# Fitting a nanobody to the charged loops of B3QQE0

A surface rich in charged and polar groups is already well served by water. A binder must replace the hydrogen bonds it displaces, accommodate the charges it approaches and cover what nonpolar surface is available. The site on this target, the protein with UniProt accession B3QQE0, posed that problem with loops bearing lysine, histidine, serine and aspartate. All structures and binding effects described here came from computation rather than measurement.

Target sequence: MKINLDRTSSGFCIGVQGTIHVAEEKLNQSGELYCLGDVVHNEVEVKRLEALGMETIDIPAFEELRDAEVLIRAHGEPPSTYETARRNNLAITDTTCPVVAKLQKTAKMLHQLGYQVIIYGKKIHPEVIGINGQCNDEGVVIKHPDLSDEAEIAPLDLGRKTALISQTTMDVPGFYELKKNLEKLFAEHGHRNPGTKSGEWMAVRDIDITSEKTGGRAMPELVYKDTICRQVSSRNGKLRDFALANDCIVFAAGRKSSNGQVLYSICKDANPHSYFIEDVDEIQPEWFVGENGKPVESVGICGATSTPMWLLEKVANYIGKTFGDDSGNPDA

Starting nanobody: EVQLVESGGGVVQPGRSLRLSCAASGFTFDDYAMHWVRQAPGKGLEWIGNIYYSGSTFYNPSLKSLVTISRDDSTNTLYLQMNSLRAEDTAIYYCARVLEYGDAFDIWGKGTLVTVSS

Computed backbone of the complex, before any changes:
């Protein structure tokens, strides 16, 4: 019986995994670390790190904190957070996800070039607060792609050169619906890129490839950049493929995890021999017996975006020791 | 007080359709992705699908041809349309909110029972 652990489509995204790794290193060195907000959307993992000496703090506590080390989590923070840290003599360990950091730089660059920046996203979300901070809080945040919320669109200057970007975790269909509706709205105001009958906005990436002399100077009036991260959304297809490649699947997640329930539904649809667990004590021996009464040839182990890799490894080790991994190193 | 109240359940014959409603109160409904989840007698939770505040929907692949989720943000109401009902669709149906800052279903309704029986 071969045991396959899904390290690519399960567990925290690479940014969150990196944040956890850095937090562990700091805690091993000093035994204490503050984290501005929950380091990860998993209470078990947060409590594990707190047992090592991490303390989760909120913005009010951060503003009063002095002479301490603070971890900036993967979502990133606006410039004002770093200014407060300097004033309060805080040592910042910045684990902003590279994707988020790149988006912050893109937002800053567009703002400096004079673009009105529109952010598809949730105004109160920490990622959007950080992105809009790069635009001196002048970004126009839109959550409703149909432009039905008049308060969201009221700040728009339809005559101004404009760039559309997105919070990394928004839905792709909504982003392109918003793009279409903005194209129509600006075109109805008489503002469109030259040479476009429909008033299409230009992708920033395409423009940058052909930049003439000094980047950005020849960019069109109306641009967009699809900044949605596909690392999480691409997991559906990869998880389905993983489920199809194994005789049975053990899926580990919290039952109240919304992402866990969504991903399990994909797994179960692809492989009817999929089983949901929260921990190893829920594993049943009959799951590893095929229809012919013989052991299954492969077991796939996977989980949600909130499932820590150490739990998946625990599940793999448990199954290997308990139900006999004949493909292990029998001579080691 | 944050509340979700499901309604529209009852006894229906196989092959019929049924529309469930979920009335939301005590929070800014259009800020949240909303979900439908069901639990058949003696079984675990089964995710049906969700709908984003953008109107985008995602469904359990095994159910997607049978269900449609919609929302009306002006009335703070979530809907589940179910078609071609089968005996195996007998369950308590819940609407649920995902925690604004996380991955957890933090608010559930009490559920509405759907019984598919001839």
């Amino acid at each position: 019986m071969k045991i396959n652990l899904d390290r690519t489509s399960s567990g925290f995204c690479i940014g969150v995994q990196g944040t956890i790794h850095v937090a562990e290193e700091k805690l091993n060195q000093s035994g204490e670390l503050y984290c501005l907000g929950d380091v990860v959307h998993n209470e078990v993992e947060v409590k594990r790190l707190e047992a090592l000496g991490m303390e989760t703090i909120d913005i009010p506590a951060f503003e009063e904190l002095r002479d301490a080390e603070v971890l900036i989590r993967a979502h990133g923070e606006p410039p004002s957070t770093y200014e407060t840290a300097r004033r309060n003599n805080l040592a910042i360990t910045d684990t902003t996800c590279p994707v988020v950091a790149k988006l912050q730089k893109t937002a800053k660059m567009l703002h400096q070039l004079g673009y009105q920046v529109i952010i598809y996203g949730k105004k109160i979300h920490p990622e959007v607060i950080g992105i809009n901070g790069q635009c001196n809080d002048e970004g126009v945040v839109i959550k409703h792609p149909d432009l039905s919320d008049e308060a969201e669109i009221a700040p728009l200057d339809l005559g101004r050169k404009t760039a559309l970007i997105s919070q990394t975790t928004m839905d792709v269909p909504g982003f392109y619906e918003l793009k279409k509706n903005l194209e129509k709205l600006f075109a109805e105001h008489g503002h469109r890129n030259p040479g476009t009958k429909s008033g299409e906005w230009m992708a920033v990436r395409d423009i940058d490839i052909t930049s003439e002399k000094t980047g950005g100077r020849a960019m069109p009036e109306l641009v967009y950049k699809d900044t949605i991260c596909r690392q999480v959304s691409s997991r559906n297809g990869k998880l389905r493929d993983f489920a199809l490649a194994n005789d049975c699947i053990v899926f580990a997640a919290g039952r109240k995890s919304s992402n866990g329930q969504v991903l399990y539904s994909i797994c179960k649809d692809a492989n009817p021999h999929s089983y949901f667990i929260e921990d190893v004590d829920e594993i049943q021996p009959e799951w590893f017996v095929g229809e012919n009464g013989k052991p299954v040839e492969s077991v796939g182990i996977c989980g949600a975006t909130s499932t820590p890799m150490w739990l998946l490894e625990k599940v793999a080790n448990y199954i290997g020791k308990t139900f006999g991994d004949d493909s292990g190193n029998p001579d080691a | 007080e944050v509340q979700l109240v499901e309604s529209g359940g009852g006894v229906v014959q196989p092959g019929r359709s049924l529309r469930l409603s979920c009335a939301a109160s005590g929070f800014t409904f259009d800020d949240y992705a909303m979900h439908w989840v069901r639990q058949a007698p003696g079984k675990g939770l089964e995710w049906i699908g969700n709908i984003y505040y953008s109107g985008s929907t995602f469904y359990n692949p095994s159910l997607k041809s049978l269900v449609t989720i919609s929302r009306d943000d002006s009335t703070n109401t979530l809907y589940l349309q179910m078609n071609s009902l089968r005996a195996e669709d007998t369950a308590i149906y819940y609407c649920a909110r995902v925690l604004e800052y996380g991955d957890a279903f933090d608010i559930w309704g009490k559920g509405t029972l759907v019984t598919v029986s001839s």

Numbering runs sequentially along each chain and follows no antibody scheme. In the starting model, the nanobody's first binding loop, CDR1, met target K143 and H144, while CDR2 lay against target M170 and D171. CDR3 reached from target K122 to the segment around S258, and framework residues rested on the target helix bearing Q261 and D269. Each trial mutated the incumbent, the best nanobody so far.

## 1. L99H

According to the model, L99H likely had no effect on binding, and the starting design remained the incumbent. This CDR3 leucine had no stable partner, whereas histidine hydrogen-bonded to target H41. Binder E100, however, lost its salt bridge to target K122, and binder D103 lost a hydrogen bond to the backbone of target S258. Gains and losses may have cancelled.

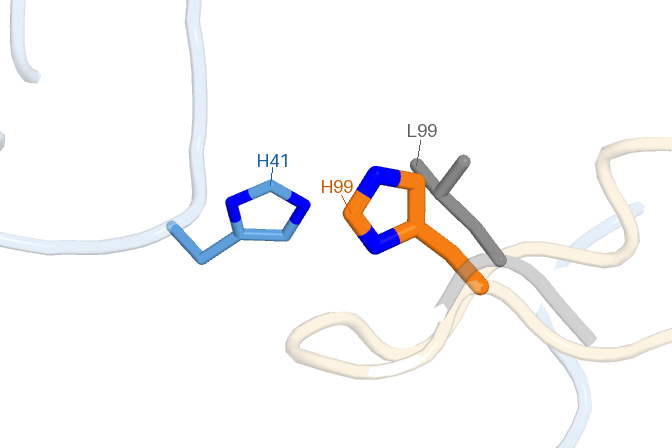
Binder mutation L99H with target H41, showing the old side chain in gray, the new one in orange and the target in blue. Here and below, any dashes link polar atoms that lie close in one sampled model; the text follows the consensus of the predictions, so the two can differ.

## 2. A33D, Y53W and Y101E

Predicted binding by the A33D/Y53W/Y101E variant resembled that of the incumbent, which stayed. In CDR3, E101 kept the tyrosine's contact with target P126, engaged H41 and paired its negative charge with R73. In CDR1, D33 only grazed target K122. In CDR2, W53 lost the tyrosine's contact with target K143, while Y52 and S54 released target D171, possibly offsetting the new salt bridge.

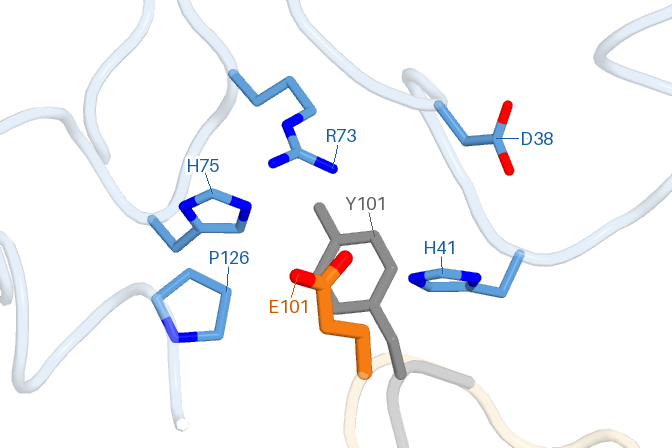
Binder mutation Y101E with target D38, H41, R73, H75 and P126.

## 3. D30L, S54I and G102S

With D30L, S54I and G102S in place, the binder was predicted to fall far below the incumbent, and the mutations were discarded. Previously, D30 in CDR1 had hydrogen-bonded to target H144, S54 in CDR2 had done likewise with target D171, and G102 in CDR3 had brushed target H41. The variant could not be placed reliably on the target. Replacing hydrogen-bonding groups with hydrocarbon or restricting a flexible glycine could each have hurt, but no single cause was isolated.

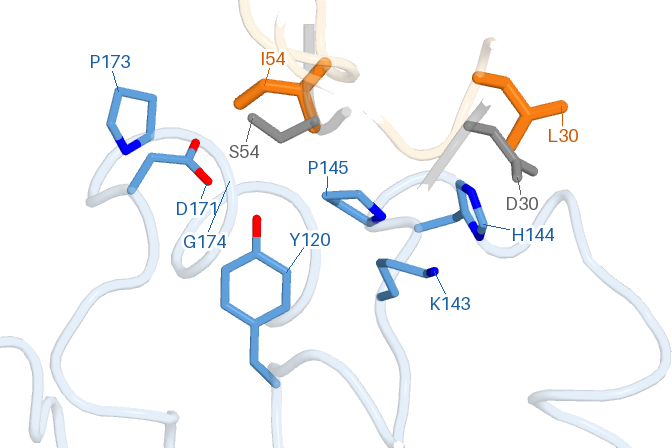
Binder mutations S54I and D30L with target residues including K143, H144, P145 and D171.

## 4. L99H and Y101E

The model suggested that L99H with Y101E left binding essentially unchanged, so neither was kept. The nanobody shifted on the target, and H99, like the leucine, found no lasting partner. E101 exchanged the tyrosine's packing against target P126 for a backbone hydrogen bond to H41. Glutamate here evidently did not guarantee a salt bridge to target R73.

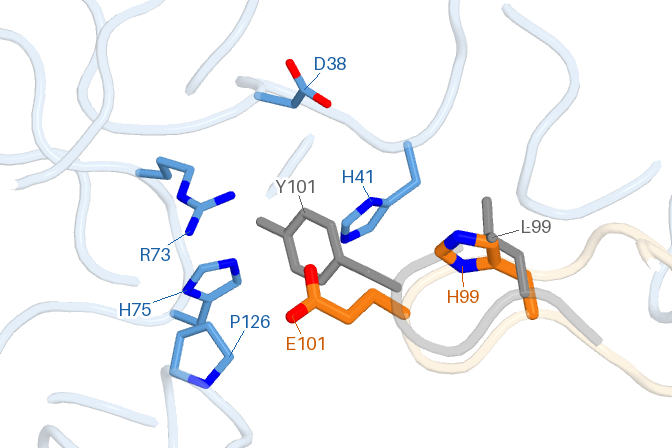
Binder mutations Y101E and L99H with target D38, H41, R73, H75 and P126.

## 5. Y53W, E100L and I107Y

Computed binding by the Y53W/E100L/I107Y variant slightly surpassed that of the incumbent, and all three mutations were carried forward. W53 laid a larger ring against the tyrosine's partners, target K122, K143 and M170. L100 gave up the salt bridge to target K122 and instead packed against it, still touching I124. Lysine has a long hydrocarbon stem, which may explain why nonpolar neighbors were acceptable. Position 107 in CDR3 made no persistent contact before or after.

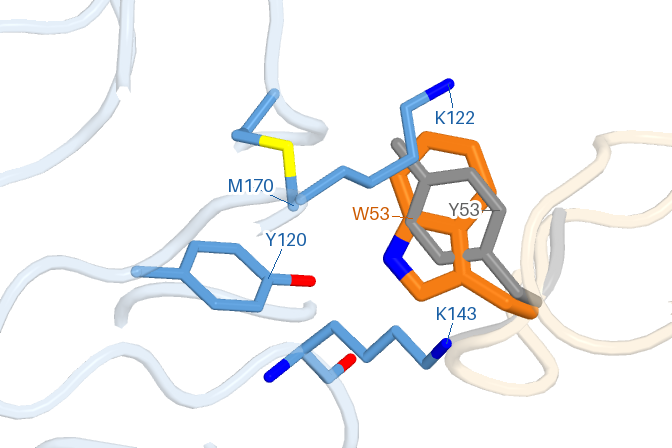
Binder mutation Y53W with target Y120, K122, K143 and M170.

## 6. L99Y, Y101E and A104S

Carrying L99Y, Y101E and A104S, the binder appeared in the model to outbind the incumbent, and replaced it. Where leucine had skimmed target H41, Y99 lay against I124 and made a backbone hydrogen bond to K122. Residue 101 left target H41, H125 and P126 for T169, while residue 104 stayed peripheral. Binder V98 and L100 each lost packing, so the benefit may have come from a broader rearrangement of CDR3.

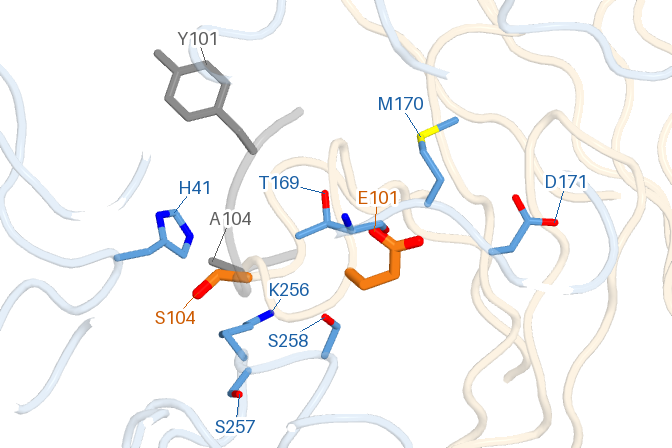
Binder mutations Y101E and A104S, with the old binder overlaid on the new pose, and target residues including H41, T169, K256 and S258.

## 7. S56R and Y99H

By the model's account, S56R with Y99H likely diminished binding slightly, and the pair was dropped. In CDR2, serine had hydrogen-bonded to target D171. Arginine, despite its complementary charge, lay against target P173 instead, and binder S54 also lost its bond to D171. H99 surrendered the tyrosine's contacts with target K122 and I124 and scarcely reached H41. Either change could have caused the decline.

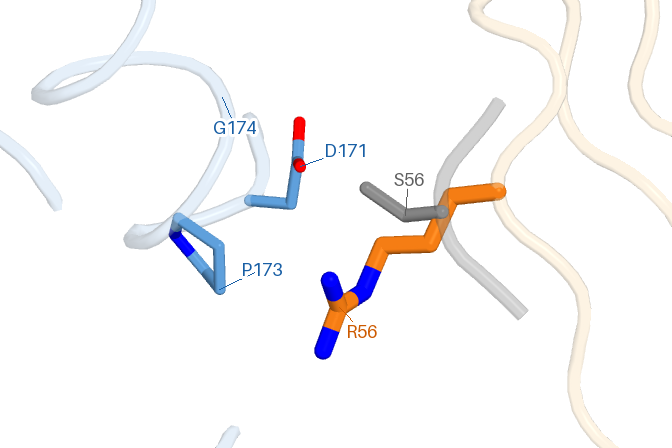
Binder mutation S56R with target D171, P173 and G174.

## 8. Y99D, L100I and S104E

Modelled binding by the Y99D/L100I/S104E variant was similar to that of the incumbent, which was retained. D99 disengaged from the target, but I100 took over the tyrosine's contacts with target K122 and I124, whereas leucine had rested on H125. E104 settled more closely against target K256 than serine had. One CDR3 residue seemed to compensate for its neighbor.

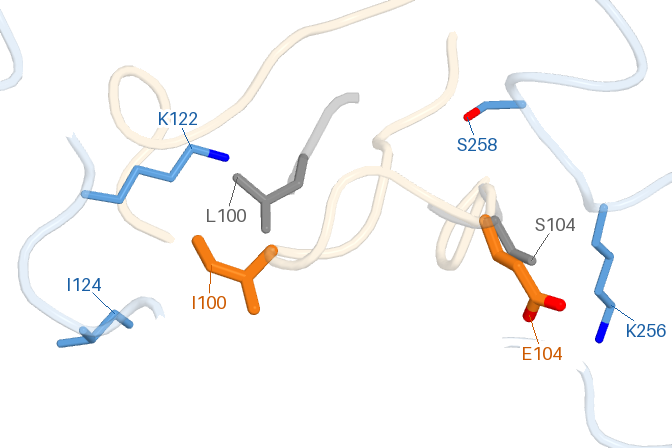
Binder mutations L100I and S104E, with the old binder overlaid on the new pose, and target K122, I124, K256 and S258.

## 9. F58Y, Y99H and S104E

With F58Y, Y99H and S104E, the binder was expected to outbind the incumbent, and took its place. H99 packed against target H41 in place of the tyrosine's partners, K122 and I124. Alongside it, L100 regained target I124, and E101 gained a salt bridge to target R73 and contact with P126. Y58 in CDR2 came just within reach of target P173, and E104 made only glancing contacts. A better-seated CDR3 was a plausible explanation, although the mutations' contributions were not separated.

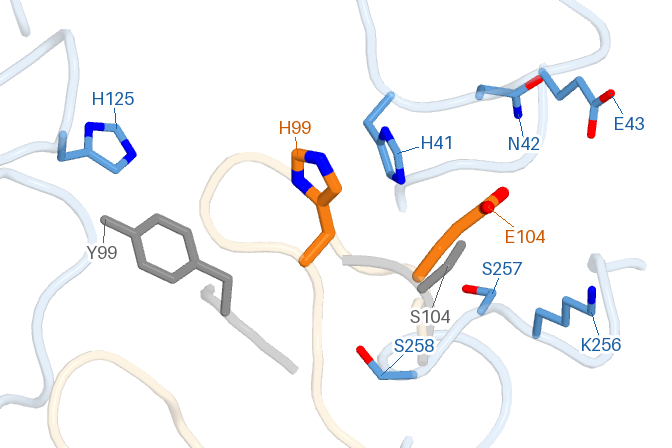
Binder mutations S104E and Y99H with target residues including H41, N42, E43 and K256.

## 10. T28R, Y58F and L100I

The model indicated that T28R, Y58F and L100I together weakened binding slightly, so none was kept. In CDR1, R28 brought a positive charge near target K143, which threonine had only brushed. F58 lost the faint contact with target P173. I100 preserved leucine's packing and added a backbone hydrogen bond to target H125. Charge repulsion was a reasonable but unproven cause.

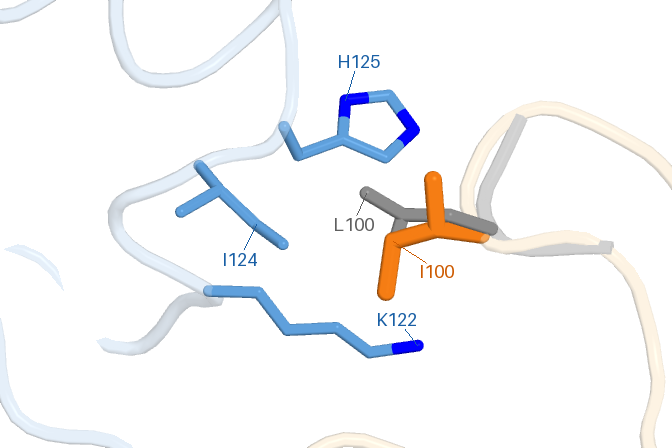
Binder mutation L100I with target K122, I124 and H125.

## 11. E104H

Predicted binding by the E104H variant was comparable to that of the incumbent, and glutamate stayed. Both side chains merely skirted target H41 and the K256 to S258 segment, while binder D103 traded a hydrogen bond to target S257 for one to T305. This lone substitution suggested that position 104 did not need a negative charge.

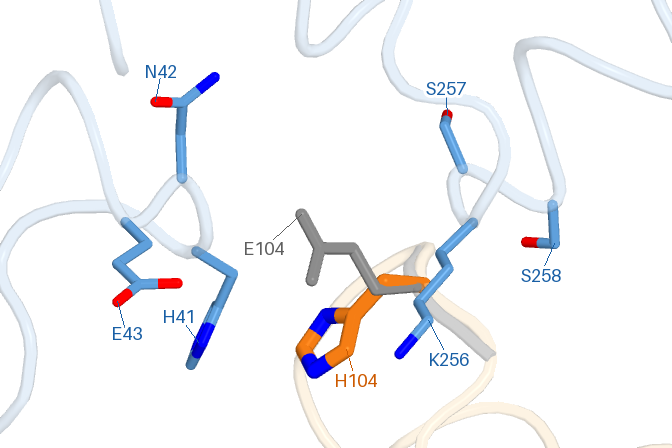
Binder mutation E104H with target H41, N42, E43, K256, S257 and S258.

## 12. A33D, Y58F and L100I

With A33D, Y58F and L100I in place, the modelled binder appeared to match the incumbent and did not replace it. F58 left the edge of target P173 for nonpolar V262 and I266, and binder H35 hydrogen-bonded to target S258. D33 hardly reached target K122, and I100 lost leucine's contact with it. Binder S54 and S56 both released target D171, a loss that the new contacts may have balanced.

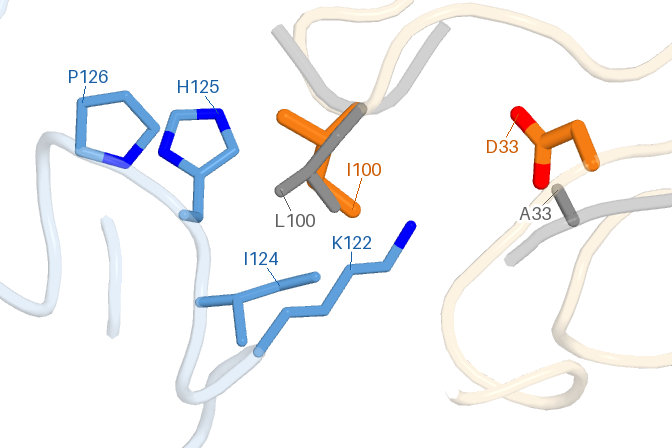
Binder mutations L100I and A33D with target K122, I124, H125 and P126.

## 13. A33D, Y58F and H99E

Judging from the model, A33D, Y58F and H99E likely diminished binding, and the incumbent stood. As in trial 12, D33 grazed target K122, F58 met target V262 and I266, and the CDR2 serines let go of target D171. This time, histidine's packing against target H41 also gave way to a marginal glutamate contact. The comparison pointed toward H99E, although the two variants also differed at position 100.

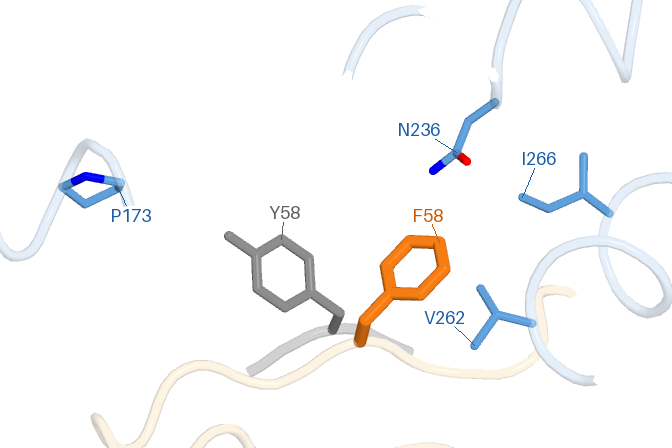
Binder mutation Y58F with target P173, N236, V262 and I266.

## 14. H99N

Computed binding by the H99N variant trailed that of the incumbent, so histidine was kept. Asparagine scarcely met target H41, and binder E101 lost both its salt bridge to target R73 and its packing against P126. New hydrogen bonds along CDR3 did not make up the difference. In this setting, the histidine ring may have helped position the loop, though it had offered no advantage over leucine in the starting design.

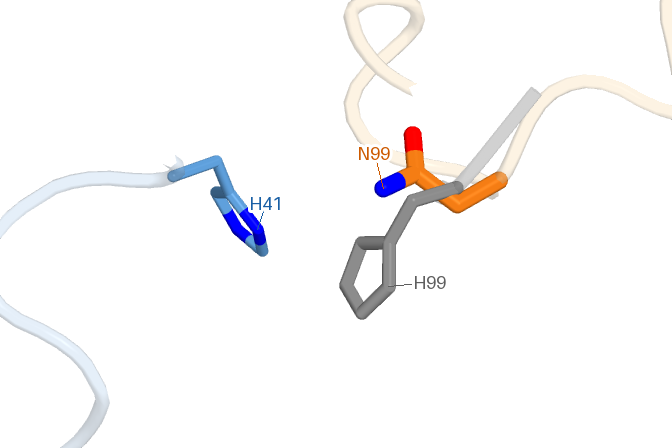
Binder mutation H99N with target H41.

## What the target wants from a binder

The best design emerged from trial 9 and was predicted to bind far better than the start. It carried Y53W, F58Y, L99H, E100L, Y101E, A104E and I107Y.

Final nanobody: EVQLVESGGGVVQPGRSLRLSCAASGFTFDDYAMHWVRQAPGKGLEWIGNIYWSGSTYYNPSLKSLVTISRDDSTNTLYLQMNSLRAEDTAIYYCARVHLEGDEFDYWGKGTLVTVSS

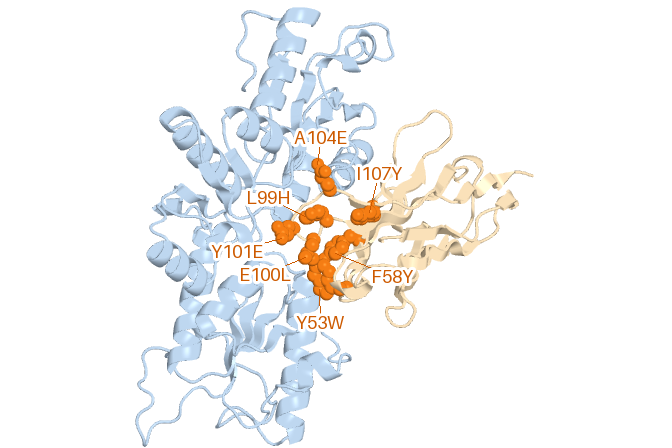
The whole final complex, with the target in pale blue, the binder in pale orange and side chains differing from the start as orange spheres.

The predictions favored a CDR3 whose residues worked together: histidine at 99 against target H41, an aliphatic side chain at 100 against target K122 and I124, and glutamate at 101 near target R73. Position 104 was more permissive. In CDR2, the favored design placed an aromatic ring at 53 across target K122, K143 and M170, and small hydroxyl side chains at 54 and 56 beside target D171, although those hydrogen bonds could be traded for other contacts.

Several unchanged residues also carried the modelled interface, though none was tested alone. Acidic D30 and D31 paired with target K143, D103 and F105 held the target loop around S257, and framework W47 and N60 to S62 met the adjoining target helix.

The predictions argued most directly against asparagine at 99. Evidence from combined mutations also counselled against glutamate at 99, arginine at 28 or 56, and especially the joint replacement of D30 and S54 by hydrophobic residues and G102 by serine.